# Antibody variants against a DUF86 domain-containing protein

The target was a bacterial DUF86 domain-containing protein, possibly a single domain of it. Its site was mostly helical, with hydrophobic side chains lying among acidic and basic ones.

Target sequence: MSERKDSEFVEDVREAIRRISVYTERMNYDAFLADIKTQDAVTRNLEIIGEAVKNLSPELRQLHPDVPWRSMAGVRDRLIHDYFGVNLDIIWEIISNELPKLVEPLERILEEARAE

Starting antibody Fv: VH: EVQLLESGGGLVQPGGSLRLSCAASGFIVRNFGMSWVRQAPGKGLEWVSSIASRGDNTYYADSVKGRFTISRDNSKNTLYLQMNSLRAEDTAVYYCARNGIGDPNPEENDDVWGQGTTVTVSS VL: QAVLTQPASLSASPGASASLTCTLRSGFDVDDAYLYWYQQKPGSPPQYLLRYDFFTGKQQGSGVPSRFSGSKDASANAGILLISGLQSEDEADYYCMILDDYDLVFGGGTKLTVL

Predicted starting complex, target first:
């Protein structure tokens, strides 16, 4: 049985963030609220982030305590359990103002993995 | 400059009605989630109602459901609270607030509160 | 059961630090919440201090001094407001709030006295 390394899961998180940025790059908020297909694609990539983080070793997470691993792992549960839909204002805040800030820490983790 | 200014408070008898207004300047009300919050004399802050950015989705505390209606008029950049069937326990200062989550301008994302307008329900 | 619990009062000396806590009840998770802090002086509206974002750090309110800071404490399920270098003008009521969808859920407030 093949096993995936922590660095591969971190790459999955980085790629999911990149996809969300690409999907919304030329989109203002009014356009996002009207585009159910893009909303579904963003939601799917948030789920990928949560699942990838869930598969990270405790050792990696302990080495990088400034990364919000617990919140990233939990984002799927909050989004899925909101029966009357997702708060799209919160999703837009997350993808516009929060996810981009995670890119540099994740790149640093990947650089450290390569240097070993 | 971002500002919120409430008006429409006053003295009213139980069972009466009032409409509160919240005029916004320096930002577009439609772009943000907006809320009404009240504070009874000597008491803490109590959420009353919210309206989602861009939509007609409205939310109410259980204590006011069926009696209060939040709305906005985008042409006047103004938030409203229609209060019906008023009770003595509705006596409070009513604040209009922007919670800072909504359409993107990072410099406009601060939570902003008005000065409040006083509602007194007394026979 | 209150959703947010704050101590009713706290006292500290000028120049010291005060640590104000806002504890979320079971069923709420501080790591999954936008958590806000407000200062309110008598006769004035609440003034926004800062919030803790969903994934990332803190957003400081415009013009709020850096001596106002804080964190989320996941093990205690709490938000923490830290006020360092206390000044007499920091004497006020302090409220925490979480944004639950569009519902604003307030704590009961803490009266900070600077002796």
């Amino acid at each position: 049985m093949s096993e995936r390394k922590d660095s591969e899961f971190v790459e999955d998180v980085r790629e999911a963030i990149r996809r969300i940025s690409v999907y919304t790059e030329r989109m203002n908020y009014d356009a996002f609220l009207a585009d159910i297909k893009t909303q579904d694609a963003v939601t799917r990539n948030l789920e990928i982030i949560g699942e990838a983080v869930k598969n990270l070793s405790p050792e990696l997470r302990q080495l990088h305590p400034d990364v919000p691993w617990r919140s990233m792992a939990g984002v799927r549960d909050r989004l899925i359990h909101d029966y009357f839909g997702v708060n799209l204002d919160i999703i837009w805040e997350i993808i516009s103002n929060e996810l981009p800030k995670l890119v540099e820490p994740l790149e640093r983790i990947l650089e450290e993995a390569r240097a070993e | 400059e971002v500002q919120l200014l409430e008006s429409g408070g006053g003295l009213v008898q139980p069972g009466g009605s009032l409409r509160l207004s919240c005029a916004a300047s320096g930002f577009i009300v439609r772009n943000f989630g907006m809320s009404w919050v009240r504070q009874a004399p000597g008491k803490g802050l109590e959420w009353v109602s919210s309206i989602a950015s861009r939509g007609d989705n409205t939310y109410y505390a259980d204590s006011v459901k069926g009696r209060f209606t939040i709305s906005r008029d985008n042409s006047k950049n103004t938030l409203y609270l229609q209060m019906n069937s008023l009770r003595a326990e509705d006596t409070a200062v009513y604040y209009c607030a922007r919670n800072g989550i909504g359409d993107p301008n990072p410099e406009e994302n601060d939570d902003v509160w008005g000065q409040g307008t006083t509602v007194t329900v007394s026979s | 059961q209150a959703v947010l619990t704050q101590p009713a009062s706290l006292s500290a000396s000028p120049g010291a630090s005060a640590s104000l806590t806002c504890t979320l009840r079971s069923g709420f998770d501080v790591d999954d919440a936008y958590l806000y802090w407000y200062q309110q002086k008598p006769g004035s509206p609440p003034q926004y201090l800062l919030r803790y974002d969903f994934f990332t750090g803190k957003q400081q309110g415009s013009g709020v001094p850096s001596r106002f800071s804080g964190s989320k404490d996941a093990s205690a399920n709490a938000g923490i407001l830290l006020i360092s270098g206390l000044q007499s003008e920091d004497e006020a009521d302090y409220y925490c709030m979480i944004l639950d969808d569009y519902d604003l859920v307030f704590g009961g407030g803490t009266k900070l006295t600077v002796l």

HC and LC mark the binder's heavy and light chains, each numbered sequentially rather than by an antibody scheme. All structures and binding outcomes here were predicted, and none was measured.

In the starting model, LC F54 and F55 lay against a hydrophobic patch around target V75 and I94. LC D29 and D31 paired with target R70, while HC S53, HC I101 and LC Y102 gathered around target D89.

## 1. LC positions 31 and 53

Changing D to N at LC position 31 and D to W at LC position 53 was expected to reduce affinity relative to the start. LC D31 had made a salt bridge with target R70 and a backbone hydrogen bond to S71. LC D53 had rested against target E98, close to the like charges of that residue and E93.

The variant gave no reliable pose. Losing the salt bridge or adding a bulky indole may have outweighed any relief of repulsion, but the effects could not be separated. Neither edit was kept.

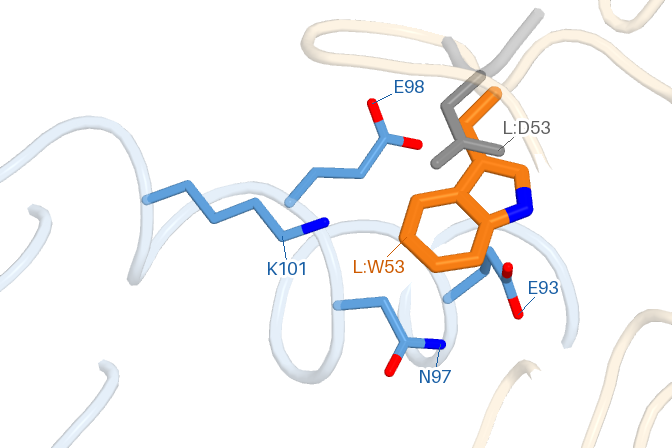
D to W at LC position 53, with the old side chain gray, the new one orange, and target E93, N97, E98 and K101 blue. Each close-up shows one of several predicted models, with close polar atoms joined by dashes; the discussion ignores those that don't recur across predictions.

## 2. HC position 54 and LC position 102

A variant with R to Y at HC position 54 and Y to N at LC position 102 underperformed the start in silico and was dropped. HC R54 had leaned on target L33, and LC Y102 had both packed against and hydrogen-bonded to target N87 and D89. The new residues could not be placed with confidence. Asparagine may lack the reach and surface of the tyrosine it replaced, though removing a positive charge from the HC could also have mattered.

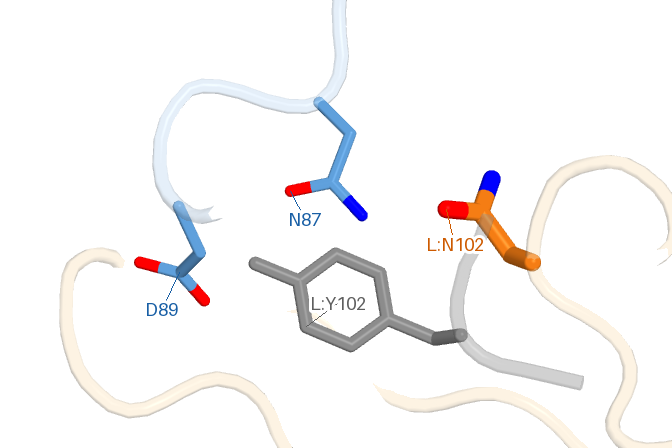
Y to N at LC position 102, overlaid on the earlier pose beside target N87 and D89.

## 3. HC position 103

On its own, D to Q at HC position 103 was expected to hurt the starting design. This CDR-H3 aspartate had packed against target Y29. Glutamine is longer and uncharged, but the variant's pose was uncertain and the old contact did not explain the result. The start remained the best design so far.

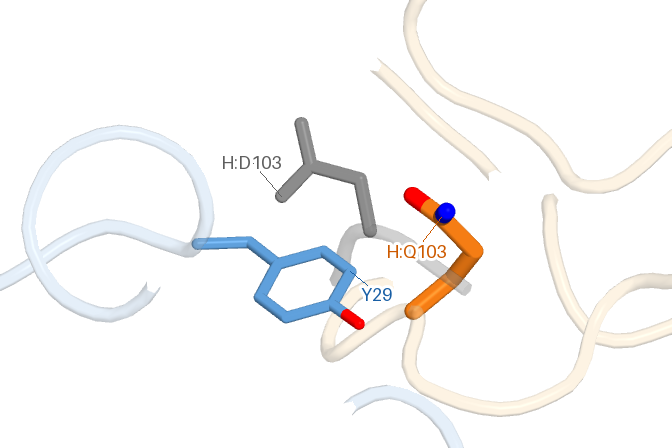
D to Q at HC position 103, beside target Y29.

## 4. LC position 54

The edit F to L at LC position 54 left predicted affinity about unchanged and was not adopted. In CDR-L2, phenylalanine had touched target V75, R78 and I94. Leucine kept the packing on I94 and the backbone hydrogen bond to target E98, and added one to S71. A smaller hydrophobic side chain apparently sufficed.

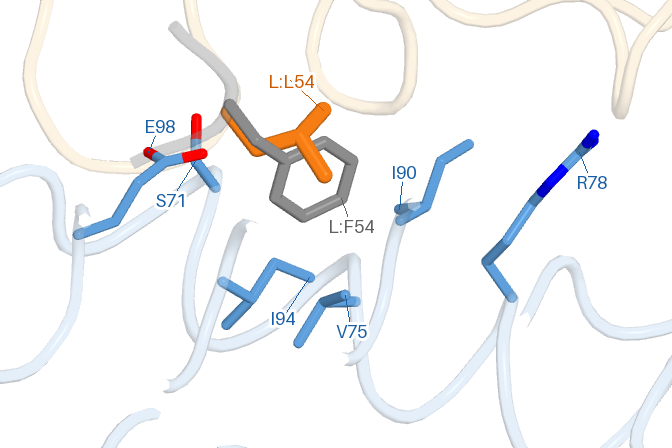
F to L at LC position 54, among target S71, V75, R78, I90, I94 and E98.

## 5. LC position 33

With A to Y at LC position 33, the variant underperformed the start in silico. The CDR-L1 alanine had made no lasting target contact, and the tyrosine variant yielded no dependable pose. The large ring may have been hard to accommodate in this particular design, although no contact showed why. Alanine stayed.

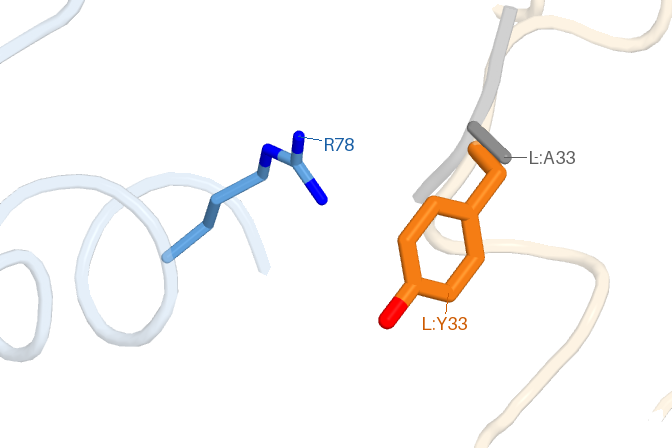
A to Y at LC position 33, superimposed on the earlier pose near target R78.

## 6. HC position 102

The change from G to K at HC position 102 was expected to reduce affinity and was discarded. Glycine had only grazed target Y29, W92 and E93. Lysine might seem a natural partner for that glutamate, yet no convincing complex emerged. CDR-H3 may need glycine's small size or backbone freedom here.

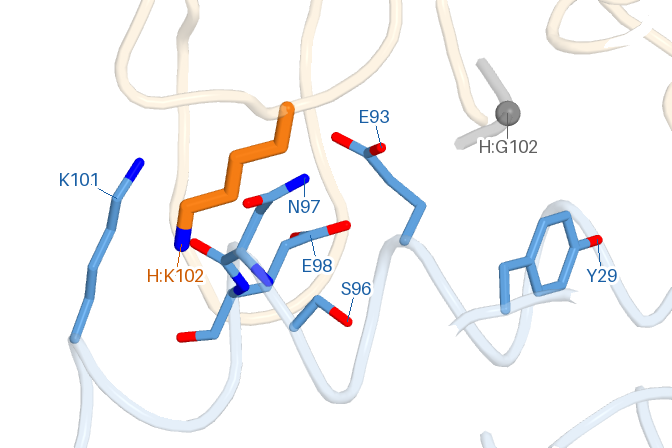
G to K at HC position 102, laid onto the earlier pose with target Y29, E93, S96, N97, E98 and K101.

## 7. LC position 34

Editing Y to W at LC position 34 was expected to hurt, so the start was retained. Tyrosine had nestled against target I90, E93 and E98 and hydrogen-bonded to E98. The variant's placement was unresolved, but tryptophan is wider and lacks the hydroxyl, so it plausibly could not reproduce that combination of packing and bonding.

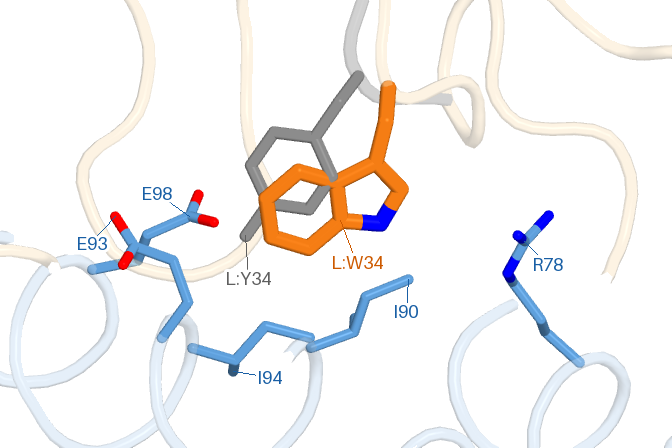
Y to W at LC position 34, overlaid on the earlier pose with target R78, I90, E93, I94 and E98.

## 8. HC position 33

The variant carrying G to I at HC position 33 outperformed the start in silico and became the best design so far. Glycine in CDR-H1 had no persistent target contact, whereas isoleucine packed against target D89. Elsewhere, HC G102 gained a backbone hydrogen bond to target E93. The branched side chain probably filled unused space and may have steadied the neighboring CDR-H3.

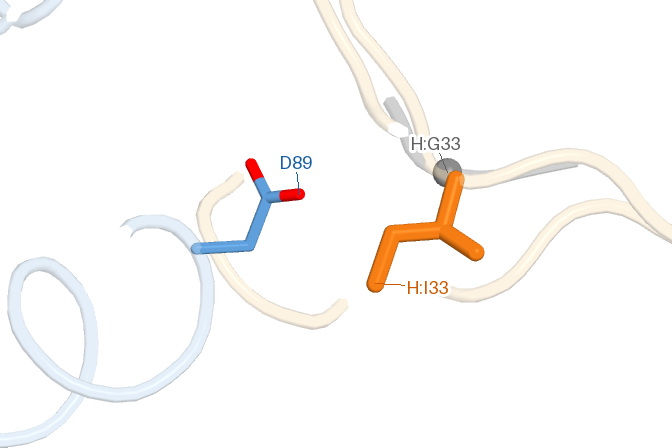
G to I at HC position 33, beside target D89.

## 9. HC position 55

Added to the HC I33 design, G to R at HC position 55 was expected to enhance affinity and was carried forward. Where the CDR-H2 glycine had made no stable contact, arginine lay against target L88 and formed a salt bridge with D89. Its long aliphatic stem and charged tip seemed well matched to these adjacent hydrophobic and acidic residues.

Other contacts shifted too. LC T56 gained packing on target P68 but lost its backbone hydrogen bond to E98, and LC F54 lost contact with target L79.

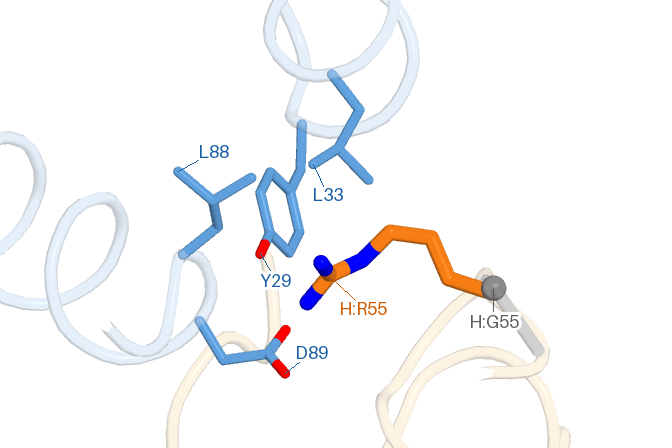
G to R at HC position 55, with target Y29, L33, L88 and D89.

## 10. LC position 32

A variant with D to M at LC position 32 ran about level in silico with the best design so far. In that design, aspartate had only brushed target R70, S71, G74 and R78. Methionine packed against S71 and G74 and made a backbone hydrogen bond to R78. Closer contact brought no clear predicted gain, perhaps because ordering a flexible side chain has a cost. The edit was left out.

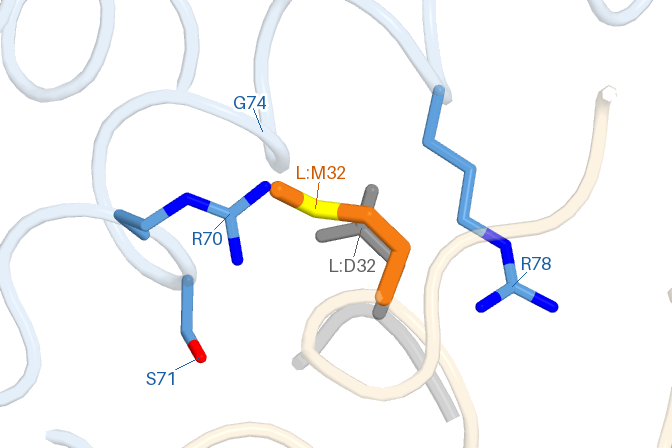
D to M at LC position 32, with target R70, S71, G74 and R78.

## 11. LC positions 54 and 55

Together, F to N at LC position 54 and F to Y at LC position 55 were expected to reduce affinity sharply, and both were rejected. LC F54 had covered target S71, V75, R78 and I94. LC F55 had sat among target P68, S71, M72, V75, I94, E98, L99 and L102.

No trustworthy pose remained. Both edits brought polar groups to a largely hydrophobic patch, where burying them without partners would probably be costly. Neither was tested alone, so their shares of the loss were unknown.

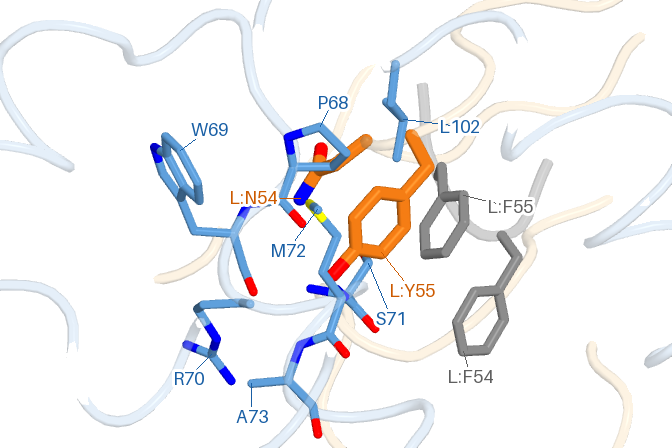
F to N at LC position 54 and F to Y at LC position 55, laid onto the earlier pose with target P68 through A73 and L102.

## 12. HC positions 103 and 109

Combining D to Q at HC position 103 with N to R at HC position 109 outperformed the best design so far in silico, and both edits were kept. HC residue 103 only skimmed target E93 and N97, before and after. HC N109 had no consistent contact, while arginine reached target N97 with a hydrogen bond.

The pair also made CDR-H3 less negative, which may suit this acidic stretch of the target. The glutamine edit had underperformed alone in variant 3, but on a different background, and arginine was never tested separately. The predicted gain therefore belonged to the pair.

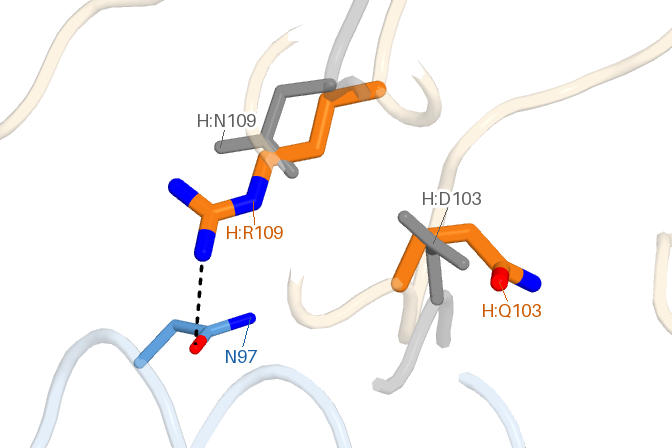
D to Q at HC position 103 and N to R at HC position 109, with target N97.

## 13. LC position 54

On this updated design, F to L at LC position 54 was expected neither to help nor to hurt. Leucine kept the backbone hydrogen bonds to target S71 and E98 and the packing on I94, but gave up packing on S71, V75 and R78. LC T56 traded its contact with target P68 for packing and hydrogen bonds with E98, possibly compensating. As in variant 4, the ring seemed dispensable, though phenylalanine was retained.

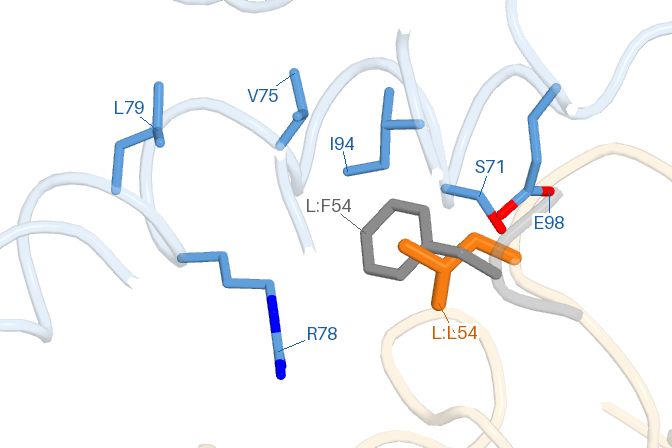
F to L at LC position 54, among target S71, V75, R78, L79, I94 and E98.

## 14. LC positions 33 and 101

Pairing A to Y at LC position 33 with D to N at LC position 101 roughly matched the best design so far in silico, and neither edit was adopted. Tyrosine packed against target R78, where alanine had made no steady contact. Asparagine preserved the aspartate's hydrogen bonding to target N87, suggesting that this bonding did not require a charge. Tyrosine was tolerated here, unlike in variant 5, which could reflect either its partner edit or the altered HC.

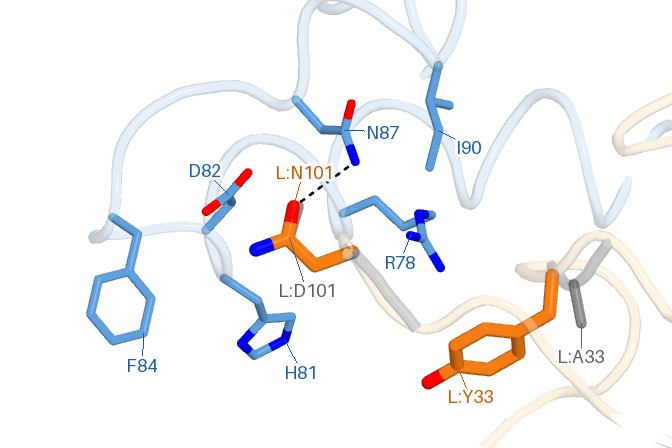
A to Y at LC position 33 and D to N at LC position 101, with target R78, H81, D82, F84, N87 and I90.

## The resulting design

Variant 12 was the best overall. It far outperformed the start in silico and had a confidently predicted interface. It carried G to I at position 33, G to R at position 55, D to Q at position 103 and N to R at position 109, all in the HC.

Final sequence: VH: EVQLLESGGGLVQPGGSLRLSCAASGFIVRNFIMSWVRQAPGKGLEWVSSIASRRDNTYYADSVKGRFTISRDNSKNTLYLQMNSLRAEDTAVYYCARNGIGQPNPEERDDVWGQGTTVTVSS VL: QAVLTQPASLSASPGASASLTCTLRSGFDVDDAYLYWYQQKPGSPPQYLLRYDFFTGKQQGSGVPSRFSGSKDASANAGILLISGLQSEDEADYYCMILDDYDLVFGGGTKLTVL

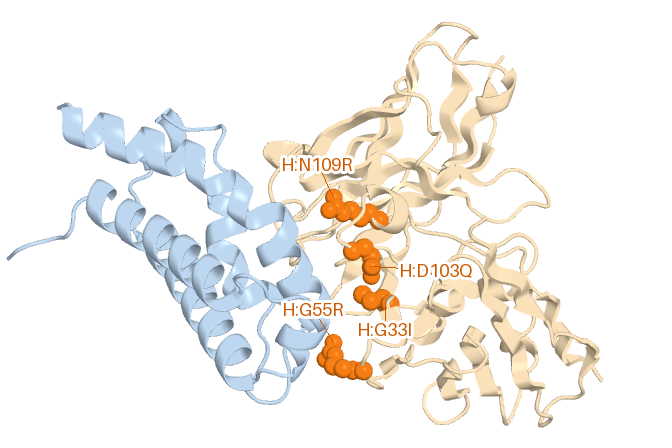
The whole final complex, with the target pale blue, the binder pale orange and side chains that differ from the start as orange spheres.

## What this target wants from a binder

The predictions favored hydrophobic side chains on the patch around target I94: phenylalanine at LC 55, and phenylalanine or leucine at LC 54. Around target D89, they favored branched hydrophobic bulk at HC 33 and arginine at HC 55, alongside hydrogen bonds from HC S53 and LC Y102. Near target N97, they favored HC Q103 and R109 together. The best model also retained LC D29 and D31 against target R70, LC R51 against target E93, and LC Y34 against target E98.

The predictions argued against lysine at HC 102, tryptophan at LC 34, and making LC 54 and 55 more polar together. They also disfavored the paired edits that removed LC D31 or LC Y102. Extra bulk at LC 32 or 33 offered no predicted advantage, even where it added contact.